# Nanobody substitutions against a bacteriophage protein

Target, a bacteriophage protein: MSCDKKRLAFVYLFEYKYMQSDEKPLFWVGSSKKDLCALPAEVRQFFGHALDVAQRGSHHQAAKVLRSFGGAGVLEIVEDDAAGTYRAVYTVRYREAVFVLHCFQKKSKCGIATPSEEMDIVRSRLKVVEILAKELRSGKTYH

Starting nanobody binder, numbered sequentially along the chain: QVQLQESGGGLVQAGGSLRLSCAASGNISDFLIMGWYRQAPGKEREFVAAILFLGGTLYADSVKGRFTISRDNAKNTVYLQMNSLKPEDTAVYYCASNLDTYWGQGTQVTVSS

Backbone model:
Amino acid sequence: MSCDKKRLAFVYLFEYKYMQSDEKPLFWVGSSKKDLCALPAEVRQFFGHALDVAQRGSHHQAAKVLRSFGGAGVLEIVEDDAAGTYRAVYTVRYREAVFVLHCFQKKSKCGIATPSEEMDIVRSRLKVVEILAKELRSGKTYH
Amino acid sequence: QVQLQESGGGLVQAGGSLRLSCAASGNISDFLIMGWYRQAPGKEREFVAAILFLGGTLYADSVKGRFTISRDNAKNTVYLQMNSLKPEDTAVYYCASNLDTYWGQGTQVTVSS
Repeated sequence: MSCDKKRLAFVYLFEYKYMQSDEKPLFWVGSSKKDLCALPAEVRQFFGHALDVAQRGSHHQAAKVLRSFGGAGVLEIVEDDAAGTYRAVYTVRYREAVFVLHCFQKKSKCGIATPSEEMDIVRSRLKVVEILAKELRSGKTYH
Repeated sequence: QVQLQESGGGLVQAGGSLRLSCAASGNISDFLIMGWYRQAPGKEREFVAAILFLGGTLYADSVKGRFTISRDNAKNTVYLQMNSLKPEDTAVYYCASNLDTYWGQGTQVTVSS
């Protein structure tokens, strides 16, 4: 319909950045960046490396596919330290970006609803990612 | 850095309509995903609707067909048109940016029977 300057600037910035790099950009969904930044330094470094590998089109050897997400290319990486077990969940199936869906500390087995609650967050954020990726792809219809 | 200001809450009879507004300020990158959540007394905050910068939308099943989210990118404002309101829609409604990253203060919506 109308091509206002804000819409065109948005499409151009995403298209330009994506086309000028061999690496996918990172997109931090919801609080995922804040949550990762709150983790211990060595865990942050480990997850940062795994995300960098994903941005280059590979996957970290320790990353596992989360099958419950229908083969959407949703990966989980796990790191332990003295304070506990930490997880990061991200996507690799979209050409537009690596989407970081969720970062959290796995509570002990005595947590009542912790695994289900964390996966519900991932599931809901993935729904938004599906729409966002479509919008980013639509901005490249000239190709 | 994102500031969100909600308006439009209030008391309305069941079957009625209400329109919420959320004025946002900040960089364009902070507005890629905008949305509404709500929290009823004694319940957890729940997702209502989201709208992306180019107009893609997502709705909770409980509000599909009754609520419409829209945005005016020139004014950096997001709207929630709520029709066919029910008492169970009574809650504090929160505007949010990038899902749950930045929050407004909330606006009370009360639907009387």

Every structure and binding outcome described here is a computational prediction, not a measurement.

## Step 1: p.Leu54Gly

Binder Leu54, in CDR2, rests against target Arg7, Phe10 and Glu135, and its backbone hydrogen-bonds to that glutamate. The prediction marks p.Leu54Gly as probably a far better binder, and it is carried forward.

Gly54 keeps the bond and the pose shifts. Binder Phe53 gains target Leu132, Glu135 and Leu136, while binder Leu58 and Leu99 lose target Lys127 and Arg125, respectively. Removing the side chain may let the loop settle against the target helix.

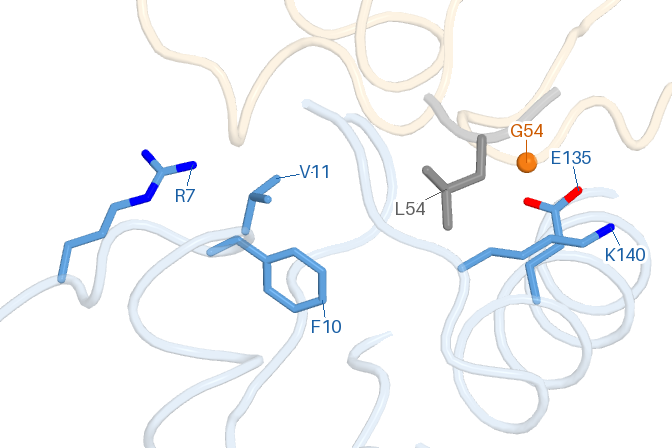
p.Leu54Gly, with the old side chain in gray, the new residue in orange, and target residues including Arg7, Phe10 and Glu135 in blue. Only one of the repeated predictions is pictured each time, with dashes for its possible hydrogen bonds; the description keeps to bonds found in a majority of the models.

## Step 2: p.Gly55Arg

Binder Gly55, in CDR2, also bonds to target Glu135 through its backbone. By prediction, p.Gly55Arg may render the binder far less potent at binding than the best design so far, and it is set aside.

Arg55 only grazes the glutamate. Losing the backbone bond in this variant probably explains the drop.

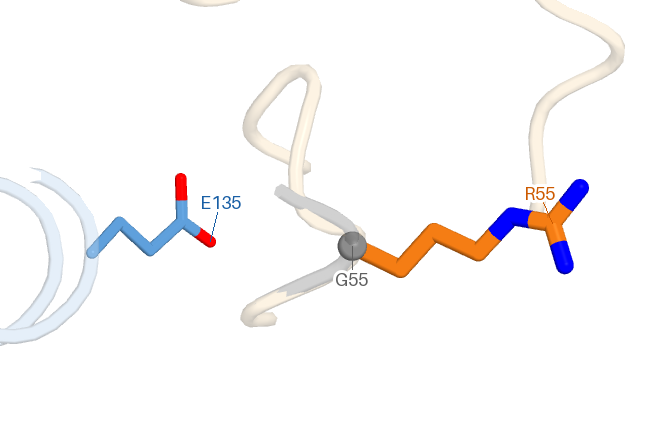
p.Gly55Arg beside target Glu135.

## Step 3: p.Leu52Met

Binder Leu52, in CDR2, lies against Ile131, Leu132 and Glu135 of the target helix. In silico, the p.Leu52Met variant's affinity improves over the best design so far, and the substitution is kept.

Met52 holds the two hydrophobic contacts. Binder Leu58 regains target Lys127, while binder Phe53 loses its recent gains. Flexible methionine may fit this surface better, though the contacts alone do not explain the improvement.

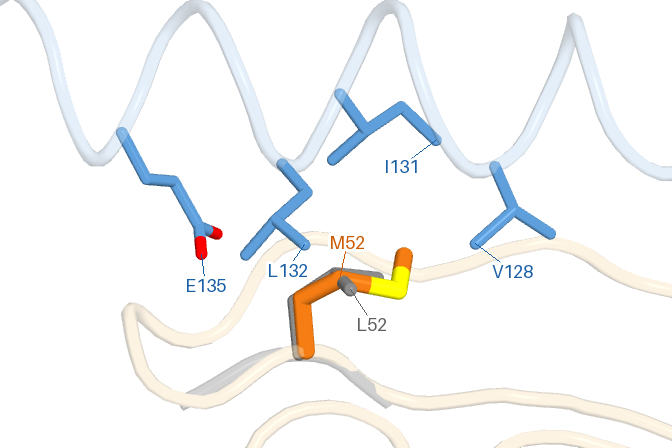
p.Leu52Met with target Val128, Ile131, Leu132 and Glu135.

## Step 4: p.Ser29Phe

Binder Ser29, in CDR1, touches target Val11. Under p.Ser29Phe, predicted affinity holds steady, and serine stays.

Phe29 finds no lasting target contact, which suggests that the serine's contact contributes little.

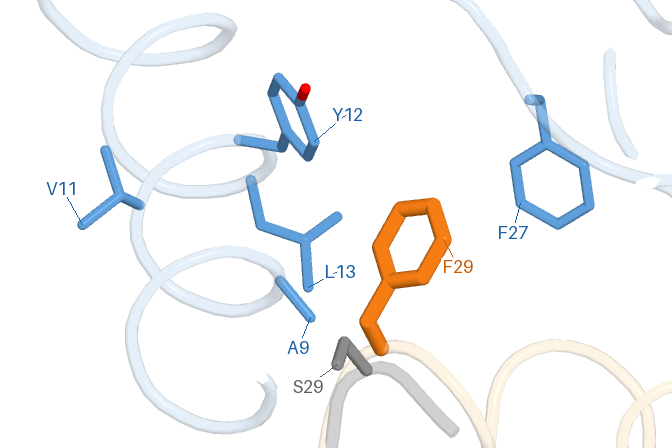
p.Ser29Phe with target Val11, Tyr12 and Phe27.

## Step 5: p.Ile33Lys and p.Thr101Val

Binder Ile33, in CDR1, contacts target Phe27, Val128 and Leu132, while binder Thr101, in CDR3, hydrogen-bonds to the backbone of target Gly30. The double variant is predicted to be a far worse binder and is dropped.

It cannot be placed reliably on the target. Burying a charge or removing a hydroxyl could each be responsible, and this step does not separate them.

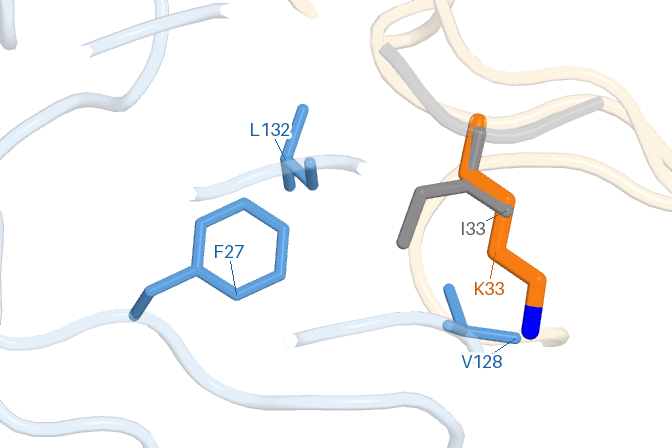
p.Ile33Lys overlaid on the earlier design's pose, with target Phe27, Val128 and Leu132.

## Step 6: p.Leu99Trp

Binder Leu99, in CDR3, sits against target Val128. Modelling suggests that p.Leu99Trp may render the binder far less potent at binding, so leucine stays.

Trp99 hydrogen-bonds to target Ser124 and contacts target Arg125 and Val128. Despite further gains elsewhere, binder Ile33 loses target Phe27 and Val128, and binder Asn98 loses its bond to target Trp28. The bulky ring may displace more valuable interactions than it adds.

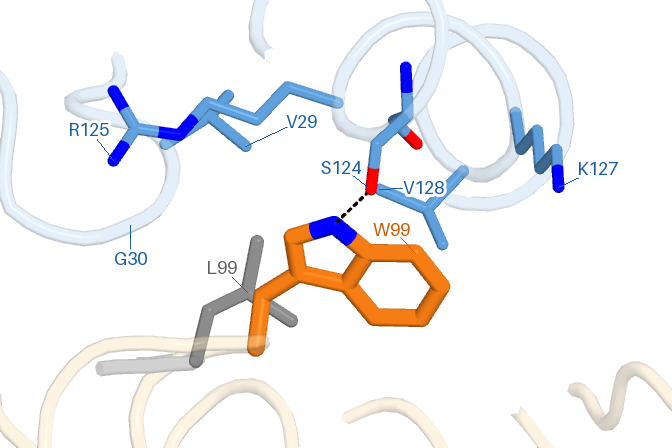
p.Leu99Trp with target Ser124, Arg125 and Val128.

## Step 7: p.Leu58Phe

Binder Leu58, in CDR2, leans on target Lys127. In silico, the p.Leu58Phe variant's affinity declines sharply relative to the best design so far, which stands.

No dependable binding pose emerges. A rigid ring may fit poorly beside the helix.

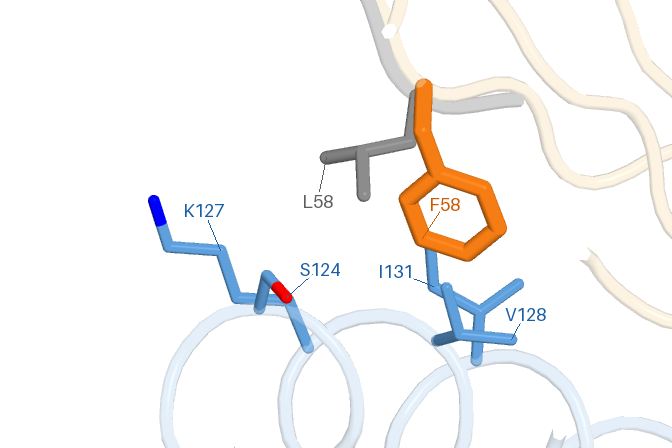
p.Leu58Phe overlaid on the earlier design's pose, with target Lys127 and Ile131.

## Step 8: p.Leu99Tyr

Binder Leu99, against target Val128, now becomes tyrosine. Under p.Leu99Tyr, predicted affinity goes down steeply, and leucine is retained.

Tyr99 reaches target Ser124, Arg125 and Val128, so its contacts do not explain the loss. Together with tryptophan, it suggests that large aromatics suit this site poorly.

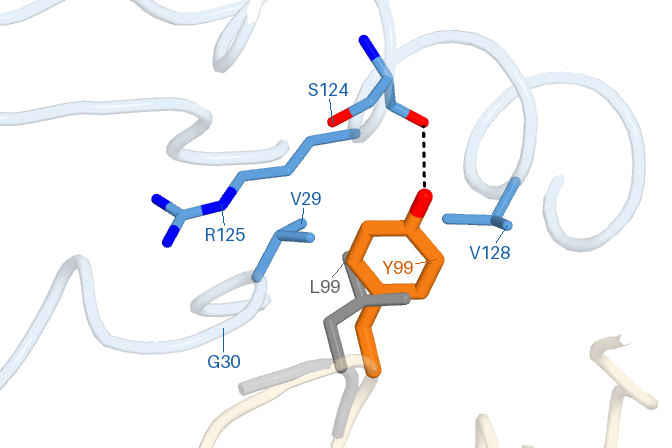
p.Leu99Tyr with target Ser124, Arg125 and Val128.

## Step 9: p.Leu32Phe

Binder Leu32, in CDR1, only brushes target Val11, Phe27 and Leu132. The prediction marks p.Leu32Phe as probably a worse binder, and it is not kept.

Phe32 settles against target Phe27, and binder Phe53 regains target Leu132, Glu135 and Leu136. These gains leave the decline unexplained.

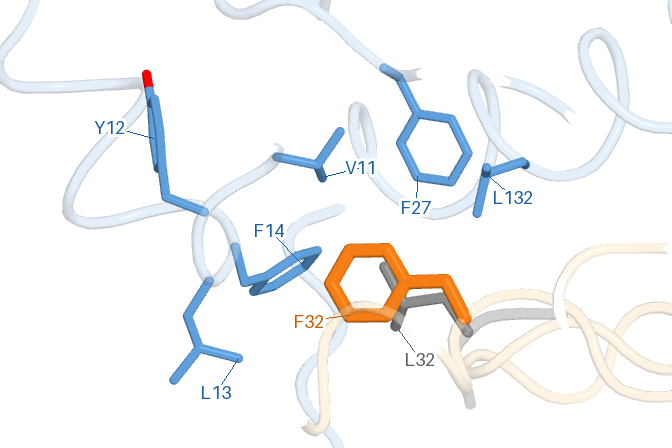
p.Leu32Phe with target Val11, Phe27 and Leu132.

## Step 10: p.Met52Tyr

Binder Met52 covers target Ile131 and Leu132. By prediction, p.Met52Tyr may render the binder far less potent at binding, so methionine remains.

The variant's placement is uncertain. A site that accepts leucine and methionine may lack room for a rigid ring with a polar tip.

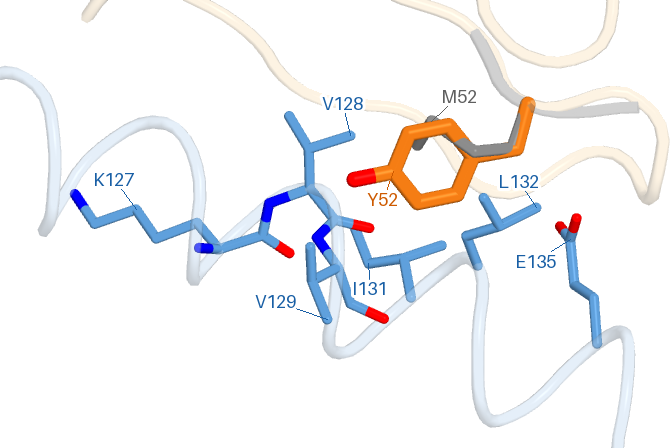
p.Met52Tyr overlaid on the earlier design's pose, with target Ile131, Leu132 and Glu135.

## Step 11: p.Ser29Phe and p.Gly55Arg

Two earlier substitutions are combined, replacing binder Ser29, which touches target Val11, and binder Gly55, whose backbone bonds to target Glu135. In silico, the double variant's affinity improves over the best design so far, and both are carried forward.

Phe29 still has no stable partner, but Arg55 now keeps the glutamate bond and adds one to the backbone of target His143. Binder Phe31 gains target Tyr142, binder Phe53 gains target Leu132 and Glu135, and binder Leu58 loses target Lys127. Neither substitution helps when tried singly, though arginine's earlier test lacks Met52. Its surroundings may therefore decide whether it can engage the target's C-terminal tail.

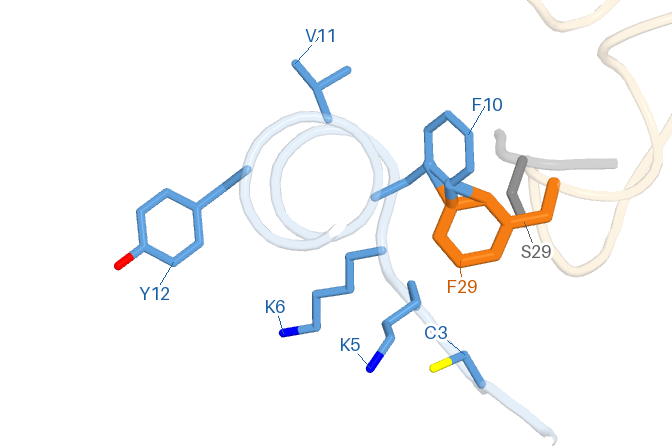
p.Ser29Phe with target Lys6, Phe10 and Val11.

## Step 12: p.Thr57Ser

Binder Thr57, in CDR2, makes only glancing contact with target Ile131. Under p.Thr57Ser, computed affinity goes down steeply, and threonine stays.

Ser57 is equally peripheral. Binder Asn98 gains a backbone bond to target Gly30, but binder Arg55 and Arg71 lose their bonds to target His143 and Tyr142, respectively. Threonine's branched side chain may support the conformation that holds the tail.

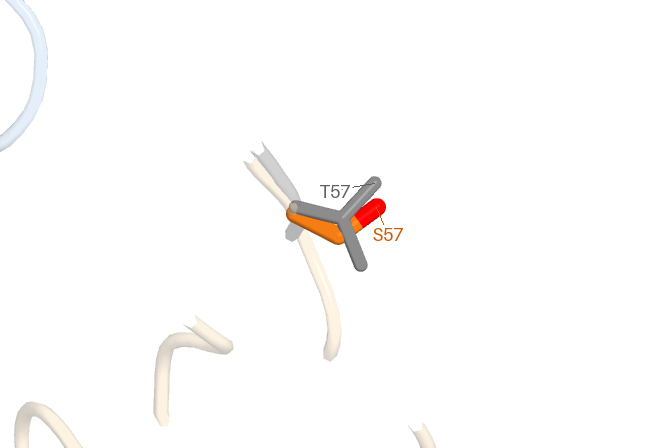
p.Thr57Ser, with no target residue near enough to draw.

## Step 13: p.Phe31Gly

Binder Phe31, in CDR1, lies against target Tyr142. The prediction marks p.Phe31Gly as probably a worse binder, and it is discarded.

Gly31 makes no persistent contact, and binder Phe53 loses target Leu132, Glu135 and Leu136. The ring likely both holds the tyrosine and steadies nearby packing.

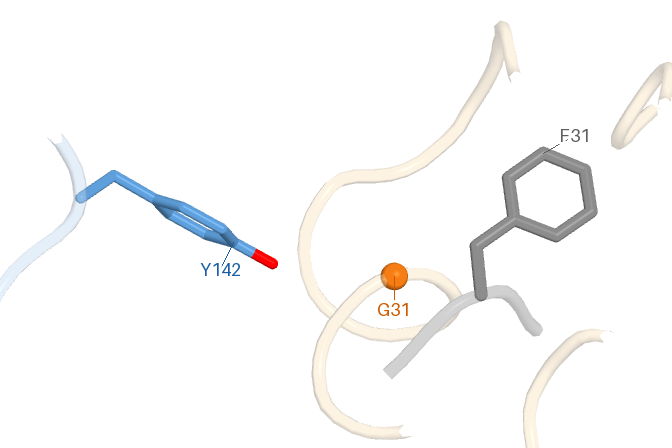
p.Phe31Gly beside target Tyr142.

## Step 14: p.Phe29Trp

Binder Phe29 has no lasting target contact. Modelling suggests that p.Phe29Trp may leave the binder about equally potent at binding, and phenylalanine stays.

Trp29 reaches target Phe10, but this contact appears to add little.

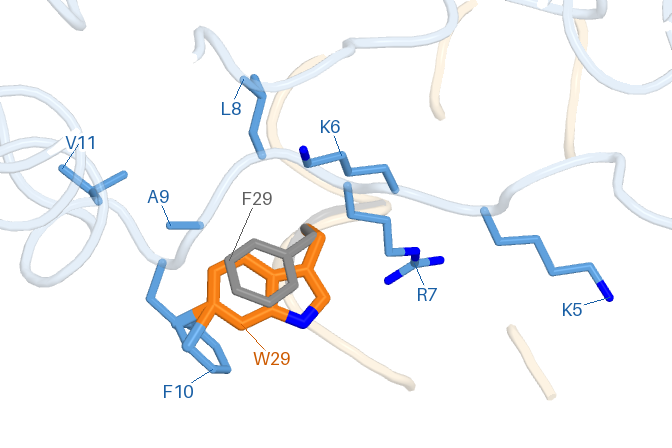
p.Phe29Trp with target Lys6, Arg7 and Phe10.

## Step 15: p.Phe53Gln

Binder Phe53, in CDR2, nestles between the target's helix (Leu132, Glu135, Leu136) and tail (Lys140, Thr141, Tyr142). In silico, the p.Phe53Gln variant's affinity declines sharply relative to the best design so far, which is unchanged.

No reliable complex is obtained. Polar glutamine probably cannot replace the ring's broad hydrophobic surface.

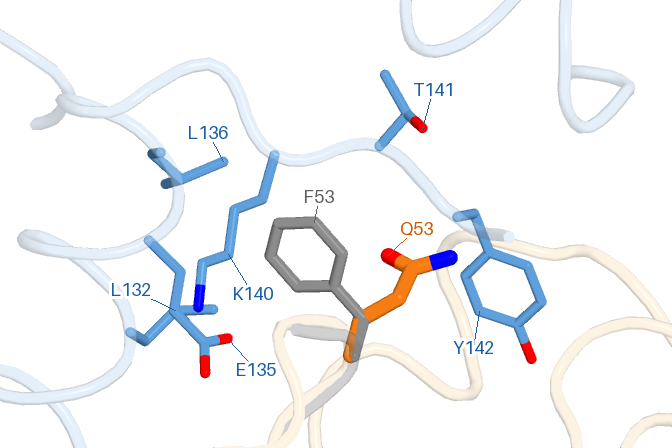
p.Phe53Gln overlaid on the earlier design's pose, with target Leu132, Leu136 and Tyr142.

## Step 16: p.Arg55Ser

Binder Arg55 bonds to target Glu135 and His143. Under p.Arg55Ser, predicted affinity goes down, and arginine is retained.

Ser55 keeps only the backbone bond to the glutamate. In the binder's framework, Arg71 loses target Tyr142 and Asn73 loses target His143. Serine is probably too short to secure the tail.

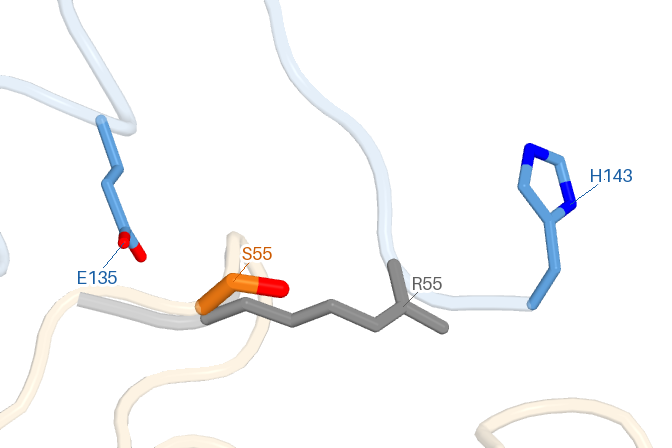
p.Arg55Ser with target Glu135 and His143.

## Step 17: p.Asp100Asn

Binder Asp100, in CDR3, hydrogen-bonds to target Ser31 and forms a salt bridge with target Arg125. The prediction marks p.Asp100Asn as probably a far worse binder, and it is dropped.

The variant has no well-defined pose. Asparagine is similar in size but neutral, which points to the negative charge as the important feature.

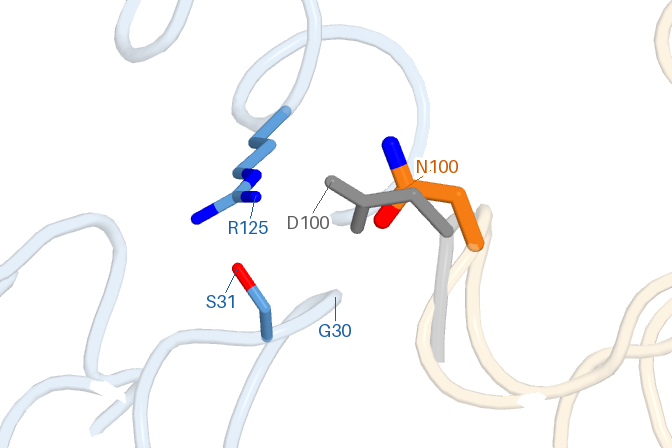
p.Asp100Asn overlaid on the earlier design's pose, with target Gly30, Ser31 and Arg125.

## Step 18: p.Ile33Leu

Binder Ile33 spans target Phe27, Val128 and Leu132. By prediction, p.Ile33Leu may render the binder far less potent at binding, so isoleucine stays.

Leu33 retains only the valine contact, although binder Met52 gains target Glu135. Since the two side chains are isomers, shape probably matters here as well as hydrophobicity.

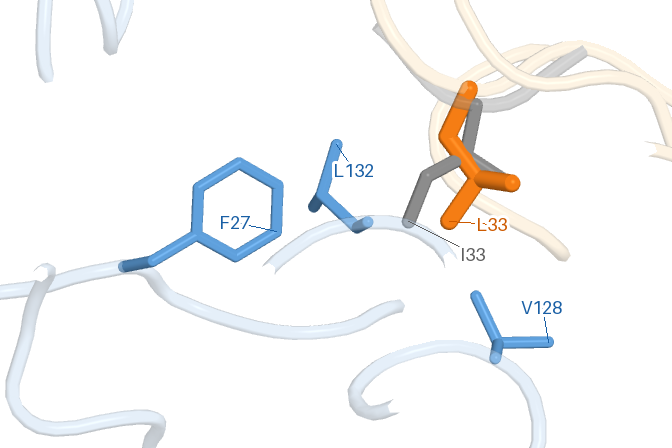
p.Ile33Leu with target Phe27, Val128 and Leu132.

## The resulting design and what the predictions favor

The overall best design, from step 11, carries p.Ser29Phe, p.Leu52Met, p.Leu54Gly and p.Gly55Arg. Its interface is modelled with confidence, and it is predicted to bind far better than the starting nanobody.

Final sequence: QVQLQESGGGLVQAGGSLRLSCAASGNIFDFLIMGWYRQAPGKEREFVAAIMFGRGTLYADSVKGRFTISRDNAKNTVYLQMNSLKPEDTAVYYCASNLDTYWGQGTQVTVSS

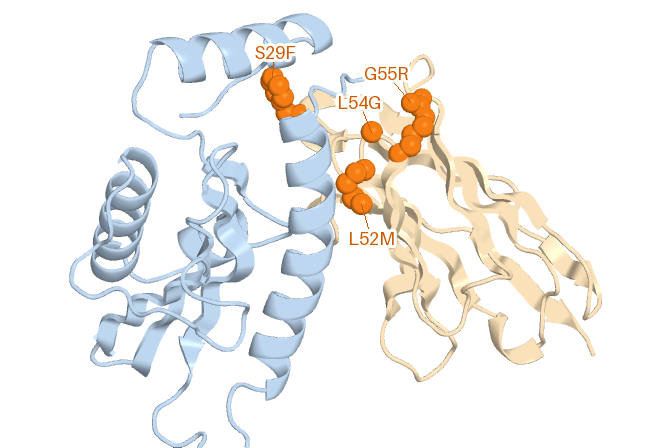
The whole final complex, with the target in pale blue, the binder in pale orange and side chains that differ from the start as orange spheres.

The predictions favor closely fitted hydrophobic side chains on the binder: isoleucine at 33 to span the target's strand and helix, methionine at 52 against the helix, phenylalanine at 53 between helix and tail, and leucine at 99. Glycine is favored at 54, where the backbone of binder residues 54 to 56 bonds to target Glu135.

In CDR3, they favor a negative charge at 100, facing target Arg125, alongside the bonds from binder Asn98 and Thr101 to the target backbone. The target's tail is engaged by binder Phe31, Arg55 and framework residues Arg71, Asn73 and Asn76, perhaps with indirect support from binder Thr57. Arg55 is favored only in the company of binder Phe29 and Met52, although tryptophan serves about equally at 29.

The predictions disfavor aromatic replacements at binder positions 32, 52, 58 and 99, removal of the rings at 31 and 53, and even conservative changes at 33, 57 and 100. Added contacts alone are no assurance of better predicted binding.